# Reading a minibinder interface on sulfopyruvate decarboxylase

Target, from the alpha subunit of a Nitrospirota sulfopyruvate decarboxylase: MIESDVFVQALENLGVNFFTGVPDSLLGGIIEELLTRKLYTPAVREDEAVAMAAGAYMAGKVSAVLMQNSGLGTALNTLISLNMIYRQPCILLVSWRGFEGKDAPEHLVMGETMPQLLDTMRIPHRTLSEPTMMDDLRWVGQTVMKQRIPVALLIKKGIIKGLHP

Starting minibinder: GREERAEIFLANLGDPNFRAALRSALSLFEQFGAQGPPTPENIAELERAIRSQPLPPAVKDALVEAFRDLADEVREIRS

The predicted pose of the binder on its target:
């Protein structure tokens, strides 16, 4: 598993300096690390988070937005009708709820269909892997900056160390 | 300049009134995009929407400048 502080530090080293989103338990370790670093600005909804990331980009920041995969549905119109058209980039850090049908019932359909949804939206995406973490992050950082569109990094359960209450 | 605008944006991204104004302006930009690049009439409508918000004048100025720049960038992307 990847340590949350290592993951967040690698994102900062790539120039990511604004983080927003809607929390999800699979991203808990990342969120706690961001809170410790005073980097996290929470949003109420995923479409708000994406809009805030666009505002931060207008202010010269490189943004990441945290959400669970169902949040792509909430942010769909904003991602397509604003971010893609007006070249408002952000890195989507998306927890993959319902991967391989292993989750609560409400996550199963989006878990099965998320990659196809991203492909339909023309959002480049990569699944985070521990052996290739630095290559995955470098690809995301280069792609988001070069293409100036949203780019997604998909995070499966068990890849990043979470908080253990 | 742009540094001052950036400082104003970042200082206000936690403010619900600023978030609402930003979201409203972006929503108008989404609507404009259905017909091509924003027109001068579209930008005037957006400016009025921003100016009607309960925000300090300097913050409203920063929003207006940012969206004028965005409209210019969209025209350059098309050309």
């Amino acid at each position: 598993m990847i340590e949350s502080d290592v993951f967040v530090q690698a994102l900062e080293n790539l120039g990511v300096n604004f983080f927003t989103g809607v929390p999800d338990s699979l991203l808990g370790g990342i969120i706690e690390e961001l809170l410790t670093r005073k980097l996290y600005t929470p949003a109420v909804r995923e479409d708000e988070a994406v809009a805030m990331a666009a505002g931060a980009y207008m202010a010269g920041k490189v943004s990441a937005v945290l959400m669970q995969n169902s949040g792509l549905g909430t942010a769909l119109n904003t991602l397509i009708s604003l971010n893609m058209i007006y070249r408002q980039p952000c890195i989507l850090l998306v927890s993959w709820r319902g991967f391989e049908g292993k989750d609560a019932p409400e996550h199963l359909v989006m878990g099965e269909t998320m990659p196809q949804l991203l492909d339909t939206m023309r959002i480049p995406h990569r699944t985070l892997s521990e052996p290739t973490m630095m290559d995955d992050l470098r690809w995301v950082g280069q792609t988001v900056m070069k293409q100036r569109i949203p780019v997604a990094l998909l995070i499966k359960k068990g890849i990043i160390k979470g908080l253990h209450p | 300049g742009r540094e001052e605008r950036a400082e104003i944006f970042l200082a206000n991204l936690g403010d619900p009134n600023f978030r609402a104004a930003l979201r409203s302006a972006l929503s108008l930009f989404e609507q404009f995009g259905a017909q091509g690049p924003p027109t001068p009439e579209n930008i005037a409508e957006l400016e009025r929407a921003i100016r009607s918000q309960p925000l300090p004048p300097a913050v409203k100025d920063a929003l207006v400048e940012a969206f004028r720049d965005l409209a210019d960038e969209v025209r350059e992307i098309r050309s």

The site centres on two helical stretches of the target. One runs from acidic D47 and E48 into a nonpolar face formed by A51, M52, G55, M58 and A59. The other presents N77, S81, L82, N83 and Y86. The binder meets them mainly with helix 2, supported by helices 1 and 4.

Every structure and binding effect described here is predicted by computation, not measured. Each mutant is compared with its parent, the best design up to that point. Substitutions are always in the binder.

## L22F/G33A

Which direction does binding move with L22F/G33A?

Prediction: Downward. In helix 2 of the parent, L22 rests on target G55 and the backbone of G33 hydrogen-bonds to target Y86. Both substitutions add bulk, but the mutant has no reliable pose to show whether either causes crowding.

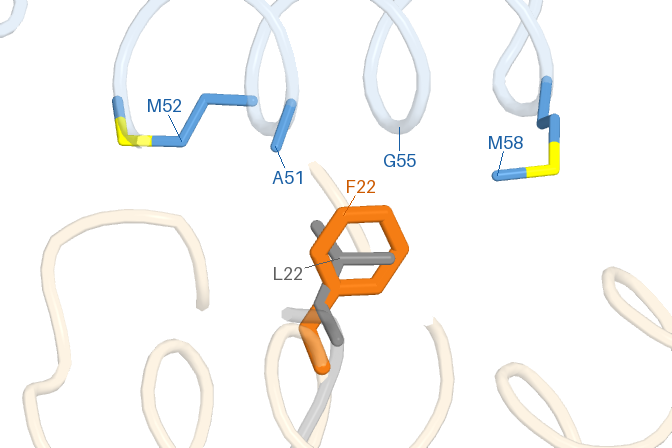
L22F beside target A51, M52, G55 and M58, with the old side chain gray, the new one orange and target residues blue. Each close-up shows one of several predicted models, with close polar atoms joined by dashes; the text goes by what most predictions agree on, which may be fewer bonds.

## A6G/L26Y

What is the net effect on binding when the parent acquires A6G/L26Y?

Prediction: A net loss. Binder A6, in helix 1, touches target A59, while L26, in helix 2, lies against target A51 and L82. Glycine removes a methyl group and tyrosine adds a large ring. With the mutant's placement uncertain, neither can be singled out.

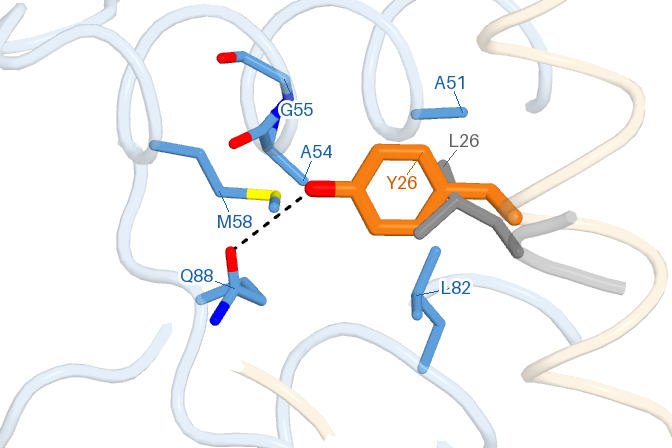
L26Y with target A51, A54, L82 and Q88.

## L10F/R23Q/V74A

Is L10F/R23Q/V74A a poorer binder than the parent?

Prediction: No, a roughly equivalent one, so the parent stays. In helix 1, F10 keeps leucine's contact with target K61 and trades A59 for target F18. Q23, in helix 2, gives up the salt bridge to target D47 and leans on E48. A74, in helix 4, still reaches target Y86, though binder E30 loses touch with target L82. The salt bridge appears dispensable, unless another change compensates.

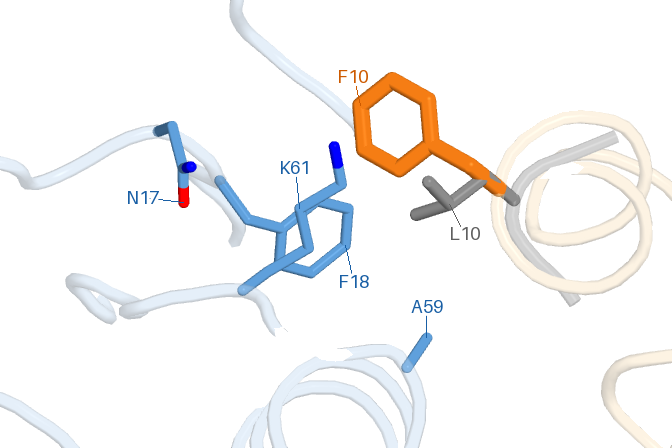
L10F with target N17, F18, A59 and K61.

## R19F/G33M

Does R19F/G33M represent an improvement in binding?

Prediction: No, a regression, with no dependable pose. Binder R19, in helix 2, hydrogen-bonds to the backbone of target P42 and lies along M52. Phenylalanine cannot supply that bond, and methionine at 33 adds a long side chain near target Y86. Either could be costly.

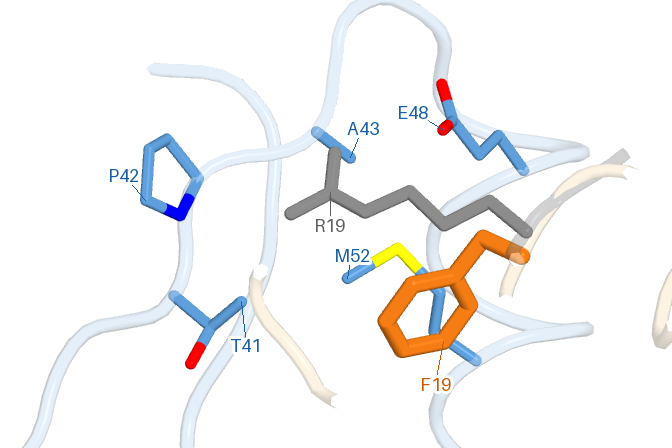
R19F with target T41, P42, E48 and M52.

## R19K/E30W

Which way does binding move with R19K/E30W?

Prediction: Downward, and the complex becomes uncertain. Lysine keeps the charge at 19 but has less reach and fewer hydrogen-bond donors. Tryptophan replaces a helix 2 glutamate that bonds to target N77 and touches S81 and L82. Preserving the positive charge is not enough in this pairing.

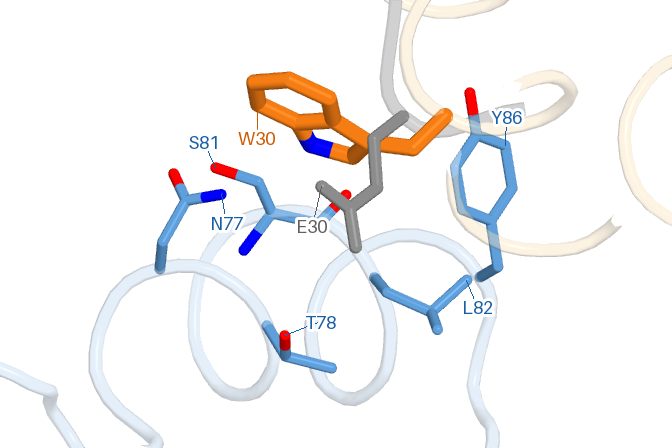
E30W with target N77, S81, L82 and Y86.

## L22F/L26Y

What is the net effect on binding of L22F/L26Y?

Prediction: A net gain, and this mutant becomes the parent. Where leucine touched only target G55, F22 also covers A51, M52 and M58, probably because glycine leaves room for a ring. Y26 keeps target A51 and L82, adds A54 and Q88, and forms hydrogen bonds with N83, including its backbone.

Both substitutions appeared earlier in losing mutants. One turn apart on helix 2, they may work best together, or their earlier partners may have held them back.

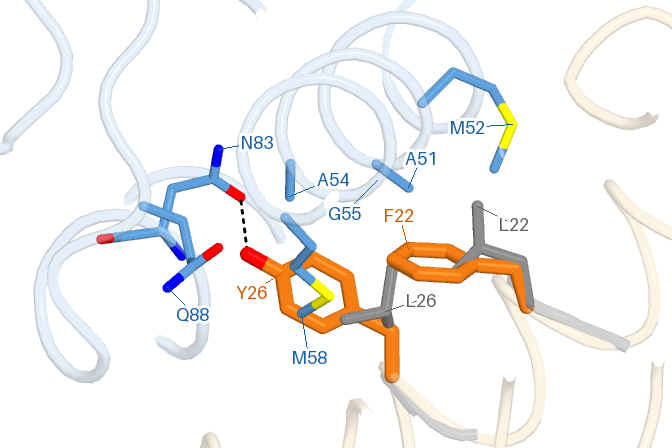
L22F and L26Y with target A51, M52, G55, M58, N83 and Q88.

## F22Y/I77N

Is F22Y/I77N a poorer binder than the parent?

Prediction: Yes, far poorer, with no credible pose. F22 occupies the nonpolar patch around target G55, where an added hydroxyl might be buried without a partner. I77 only grazes target R87, but asparagine could also weaken binder helix 4.

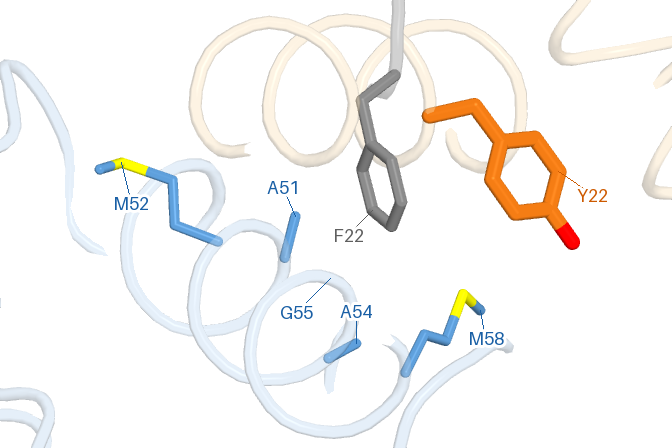
F22Y with target A51, M52, A54, G55 and M58.

## R19I/L70S

Does R19I/L70S improve binding?

Prediction: No, it is a large regression, and the binder cannot be placed reliably. In this parent, R19 forms a salt bridge with target E48 as well as bonding to P42. Isoleucine can do neither. Serine at 70, in helix 4, also removes a leucine that lies against target M58.

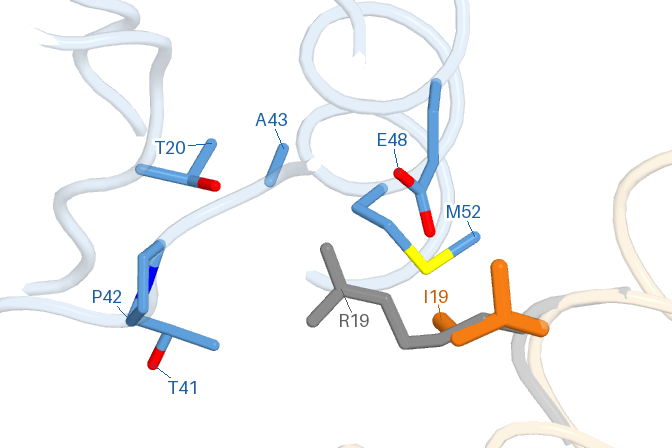
R19I laid onto the parent's pose, with target T20, P42, E48 and M52.

## G14A/R23F/R78L

In which direction does G14A/R23F/R78L move binding?

Prediction: Sharply upward, and all three substitutions carry forward. F23 exchanges the salt bridge to target D47 for packing across D47, E48 and A51. Even acidic residues have carbon stems that a ring can cover. Loop residue 14 still just brushes target T41, and position 78, in helix 4, has no lasting target contact before or after.

Elsewhere, binder F18 gains target M52 while binder F67 loses M58. F23 offers the most visible explanation, but its share is not isolated.

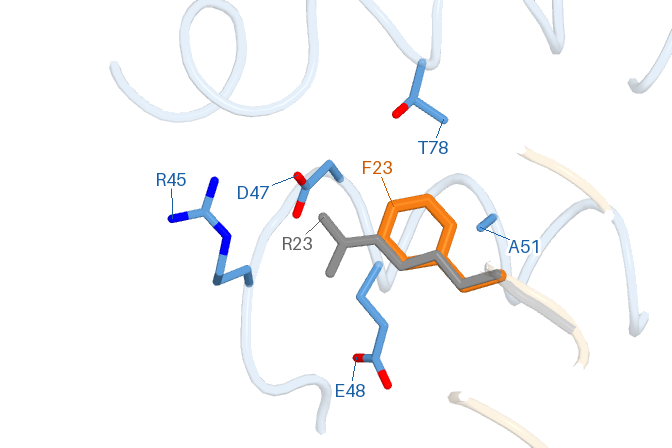
R23F with target R45, D47, E48, A51 and T78.

## A6I/G33A

What is the net effect on binding of adding A6I/G33A?

Prediction: A net gain, making this the new parent. The contacts do not explain it: position 6 still meets target A59, and the backbone at 33 still bonds to target Y86. Isoleucine may cover more surface, and alanine may steady helix 2. G33A, part of an earlier losing pair, is evidently acceptable in this setting.

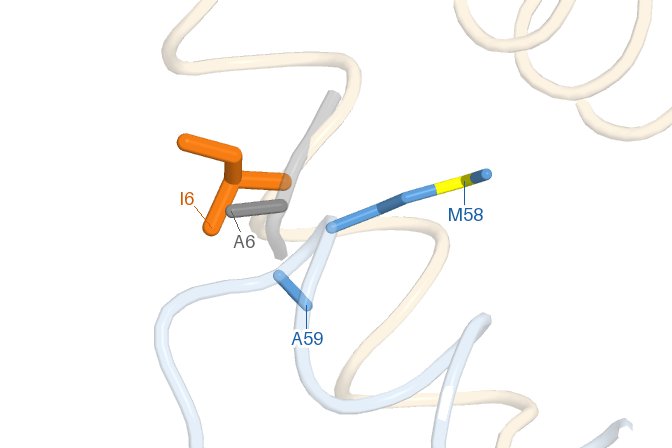
A6I with target M58 and A59.

## F23Y/F29A/E30D

Is F23Y/F29A/E30D a poorer binder than the parent?

Prediction: Yes, much poorer, and its pose is unresolved. All three substitutions lie in helix 2. Tyrosine adds a hydroxyl to the ring near target D47 and E48, alanine removes the ring that rests on target Y86, and aspartate shortens the side chain that reaches target N77. Their separate costs are unknown.

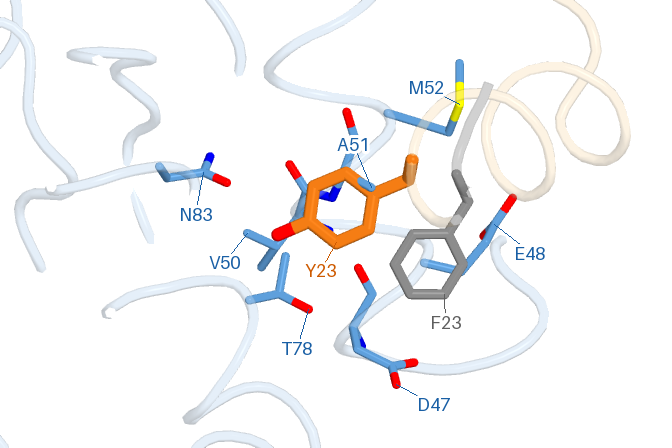
F23Y laid onto the parent's pose, with target D47, E48, A51 and T78.

## R19V/E30Y/L70K

Does R19V/E30Y/L70K represent an improvement in binding?

Prediction: No, a severe regression, without a trustworthy pose. R19 now bonds to target T20 and pairs with E48, and valine can replace neither interaction. Tyrosine puts a bulky ring where E30 meets target N77 and S81, while lysine brings charge to the nonpolar contact with target M58.

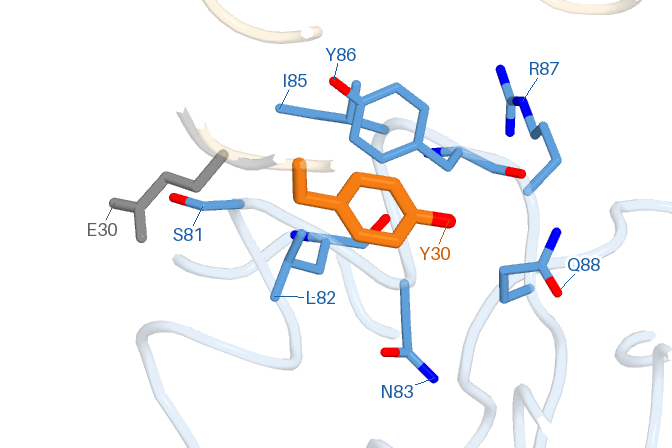
E30Y laid onto the parent's pose, with target S81, L82, N83 and Y86.

## I6G/A58S

Which direction does binding take with I6G/A58S?

Prediction: Steeply downward. G6 scarcely reaches target A59, and binder position 58, in helix 4, stays clear of the target. Binder F9, L13 and F18 lose target M58, A56 and M52 respectively, although binder I77 gains target Y86. The pattern suggests a shift around helix 1.

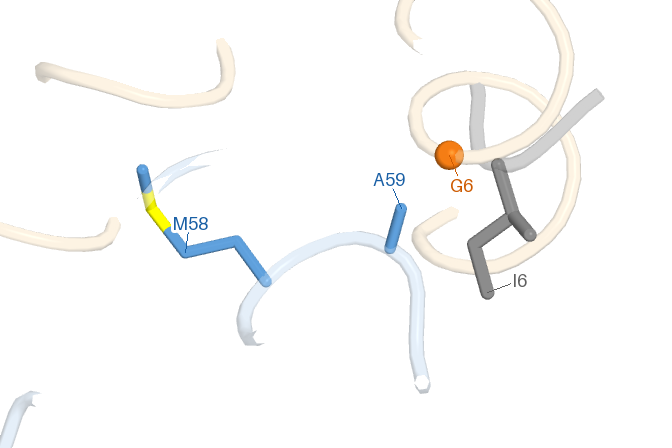
I6G with target M58 and A59.

## F9V/R19F/S27F

What is the net effect on binding of F9V/R19F/S27F?

Prediction: A large net loss, leaving the pose in doubt. Valine shrinks the helix 1 side chain that spans target G55, M58 and A59. F19 cannot make arginine's polar links to target T20 and E48. In helix 2, F27 introduces bulk where serine only skimmed target L82.

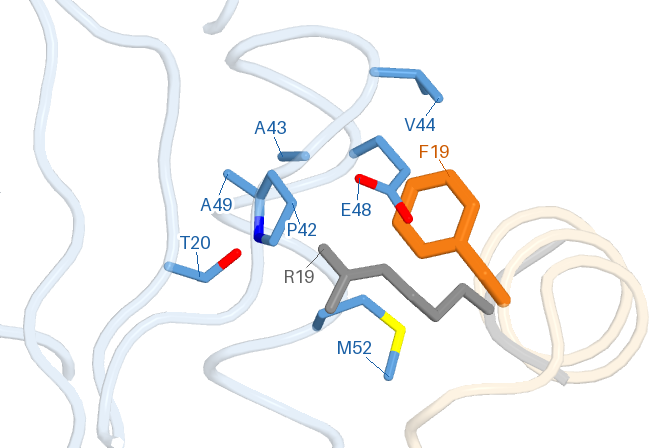
R19F laid onto the parent's pose, with target T20, P42, E48 and M52.

## I6G/Q53T

Is I6G/Q53T a poorer binder than the parent?

Prediction: Yes, far poorer. G6 again keeps little contact with target A59, and loop position 53 has no stable target contact either way. Binder F9 moves from target M58 to A56, while L10 loses A59 and L13 loses A56. New contacts from binder F29 to target L82 and binder L78 to target Y86 apparently do not compensate.

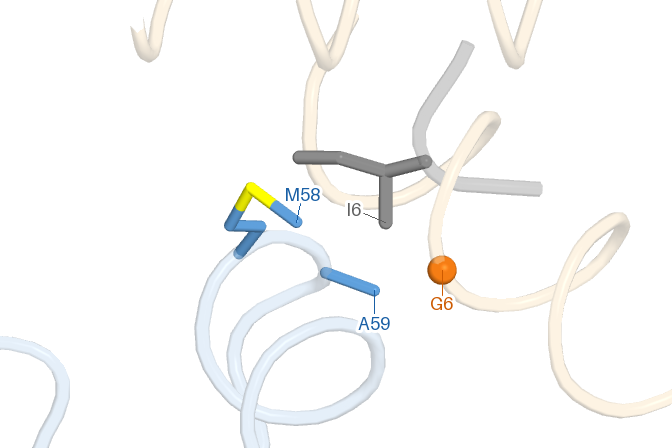
I6G next to target M58 and A59.

## I6G/L13A

Does I6G/L13A improve binding?

Prediction: No; binding is about the same, so the parent stays. G6 hardly touches target A59, and loop residue A13 keeps target F18 but loses A56. Binder F9 leaves target M58 for M52 and A56, and F22 loses target A54.

Glycine at 6 therefore does not always bring a loss. The smaller residue at 13 may let F9 settle into a different, equally useful position.

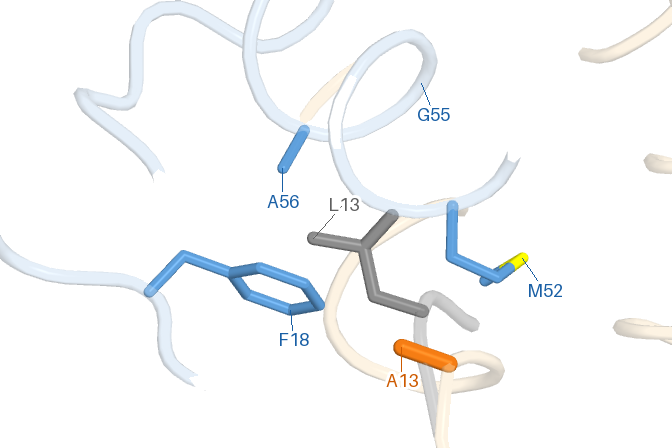
L13A with target F18, M52, G55 and A56.

## The resulting design

The best design carries A6I/G14A/L22F/R23F/L26Y/G33A/R78L. It has a confidently modelled interface and is predicted to bind far better than the starting minibinder.

Its sequence: GREERIEIFLANLADPNFRAAFFSAYSLFEQFAAQGPPTPENIAELERAIRSQPLPPAVKDALVEAFRDLADEVREILS

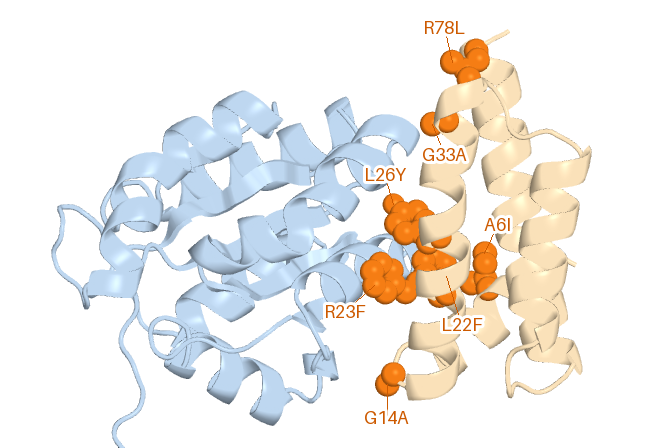
The whole complex, with the target pale blue, the binder pale orange and side chains that differ from the start as orange spheres.

## What this target wants

The predictions favor an aromatic cluster on binder helix 2: phenylalanine at 22 over target G55, phenylalanine at 23 across D47, E48 and A51, and tyrosine at 26, where N83 offers hydrogen bonds. Mutants with tyrosine at 22 or 23 fare badly, though both carry other substitutions.

They also favor keeping binder R19, which reaches target E48 and T20, and binder E30, which reaches target N77. Every mutant replacing either loses predicted binding, always alongside other changes. Near target Y86, the favored arrangement is binder F29 with a small alanine at 33.

Around the edges, nonpolar binder residues I6, F9, L10, L13 and L70 cover target F18 and the surface from G55 to A59, while binder E73 pairs with target R148. The predictions argue against shrinking F9 or making position 70 polar, and glycine at 6 holds level only alongside L13A. Because a substitution can appear in both a gain and a loss, these preferences are best applied together.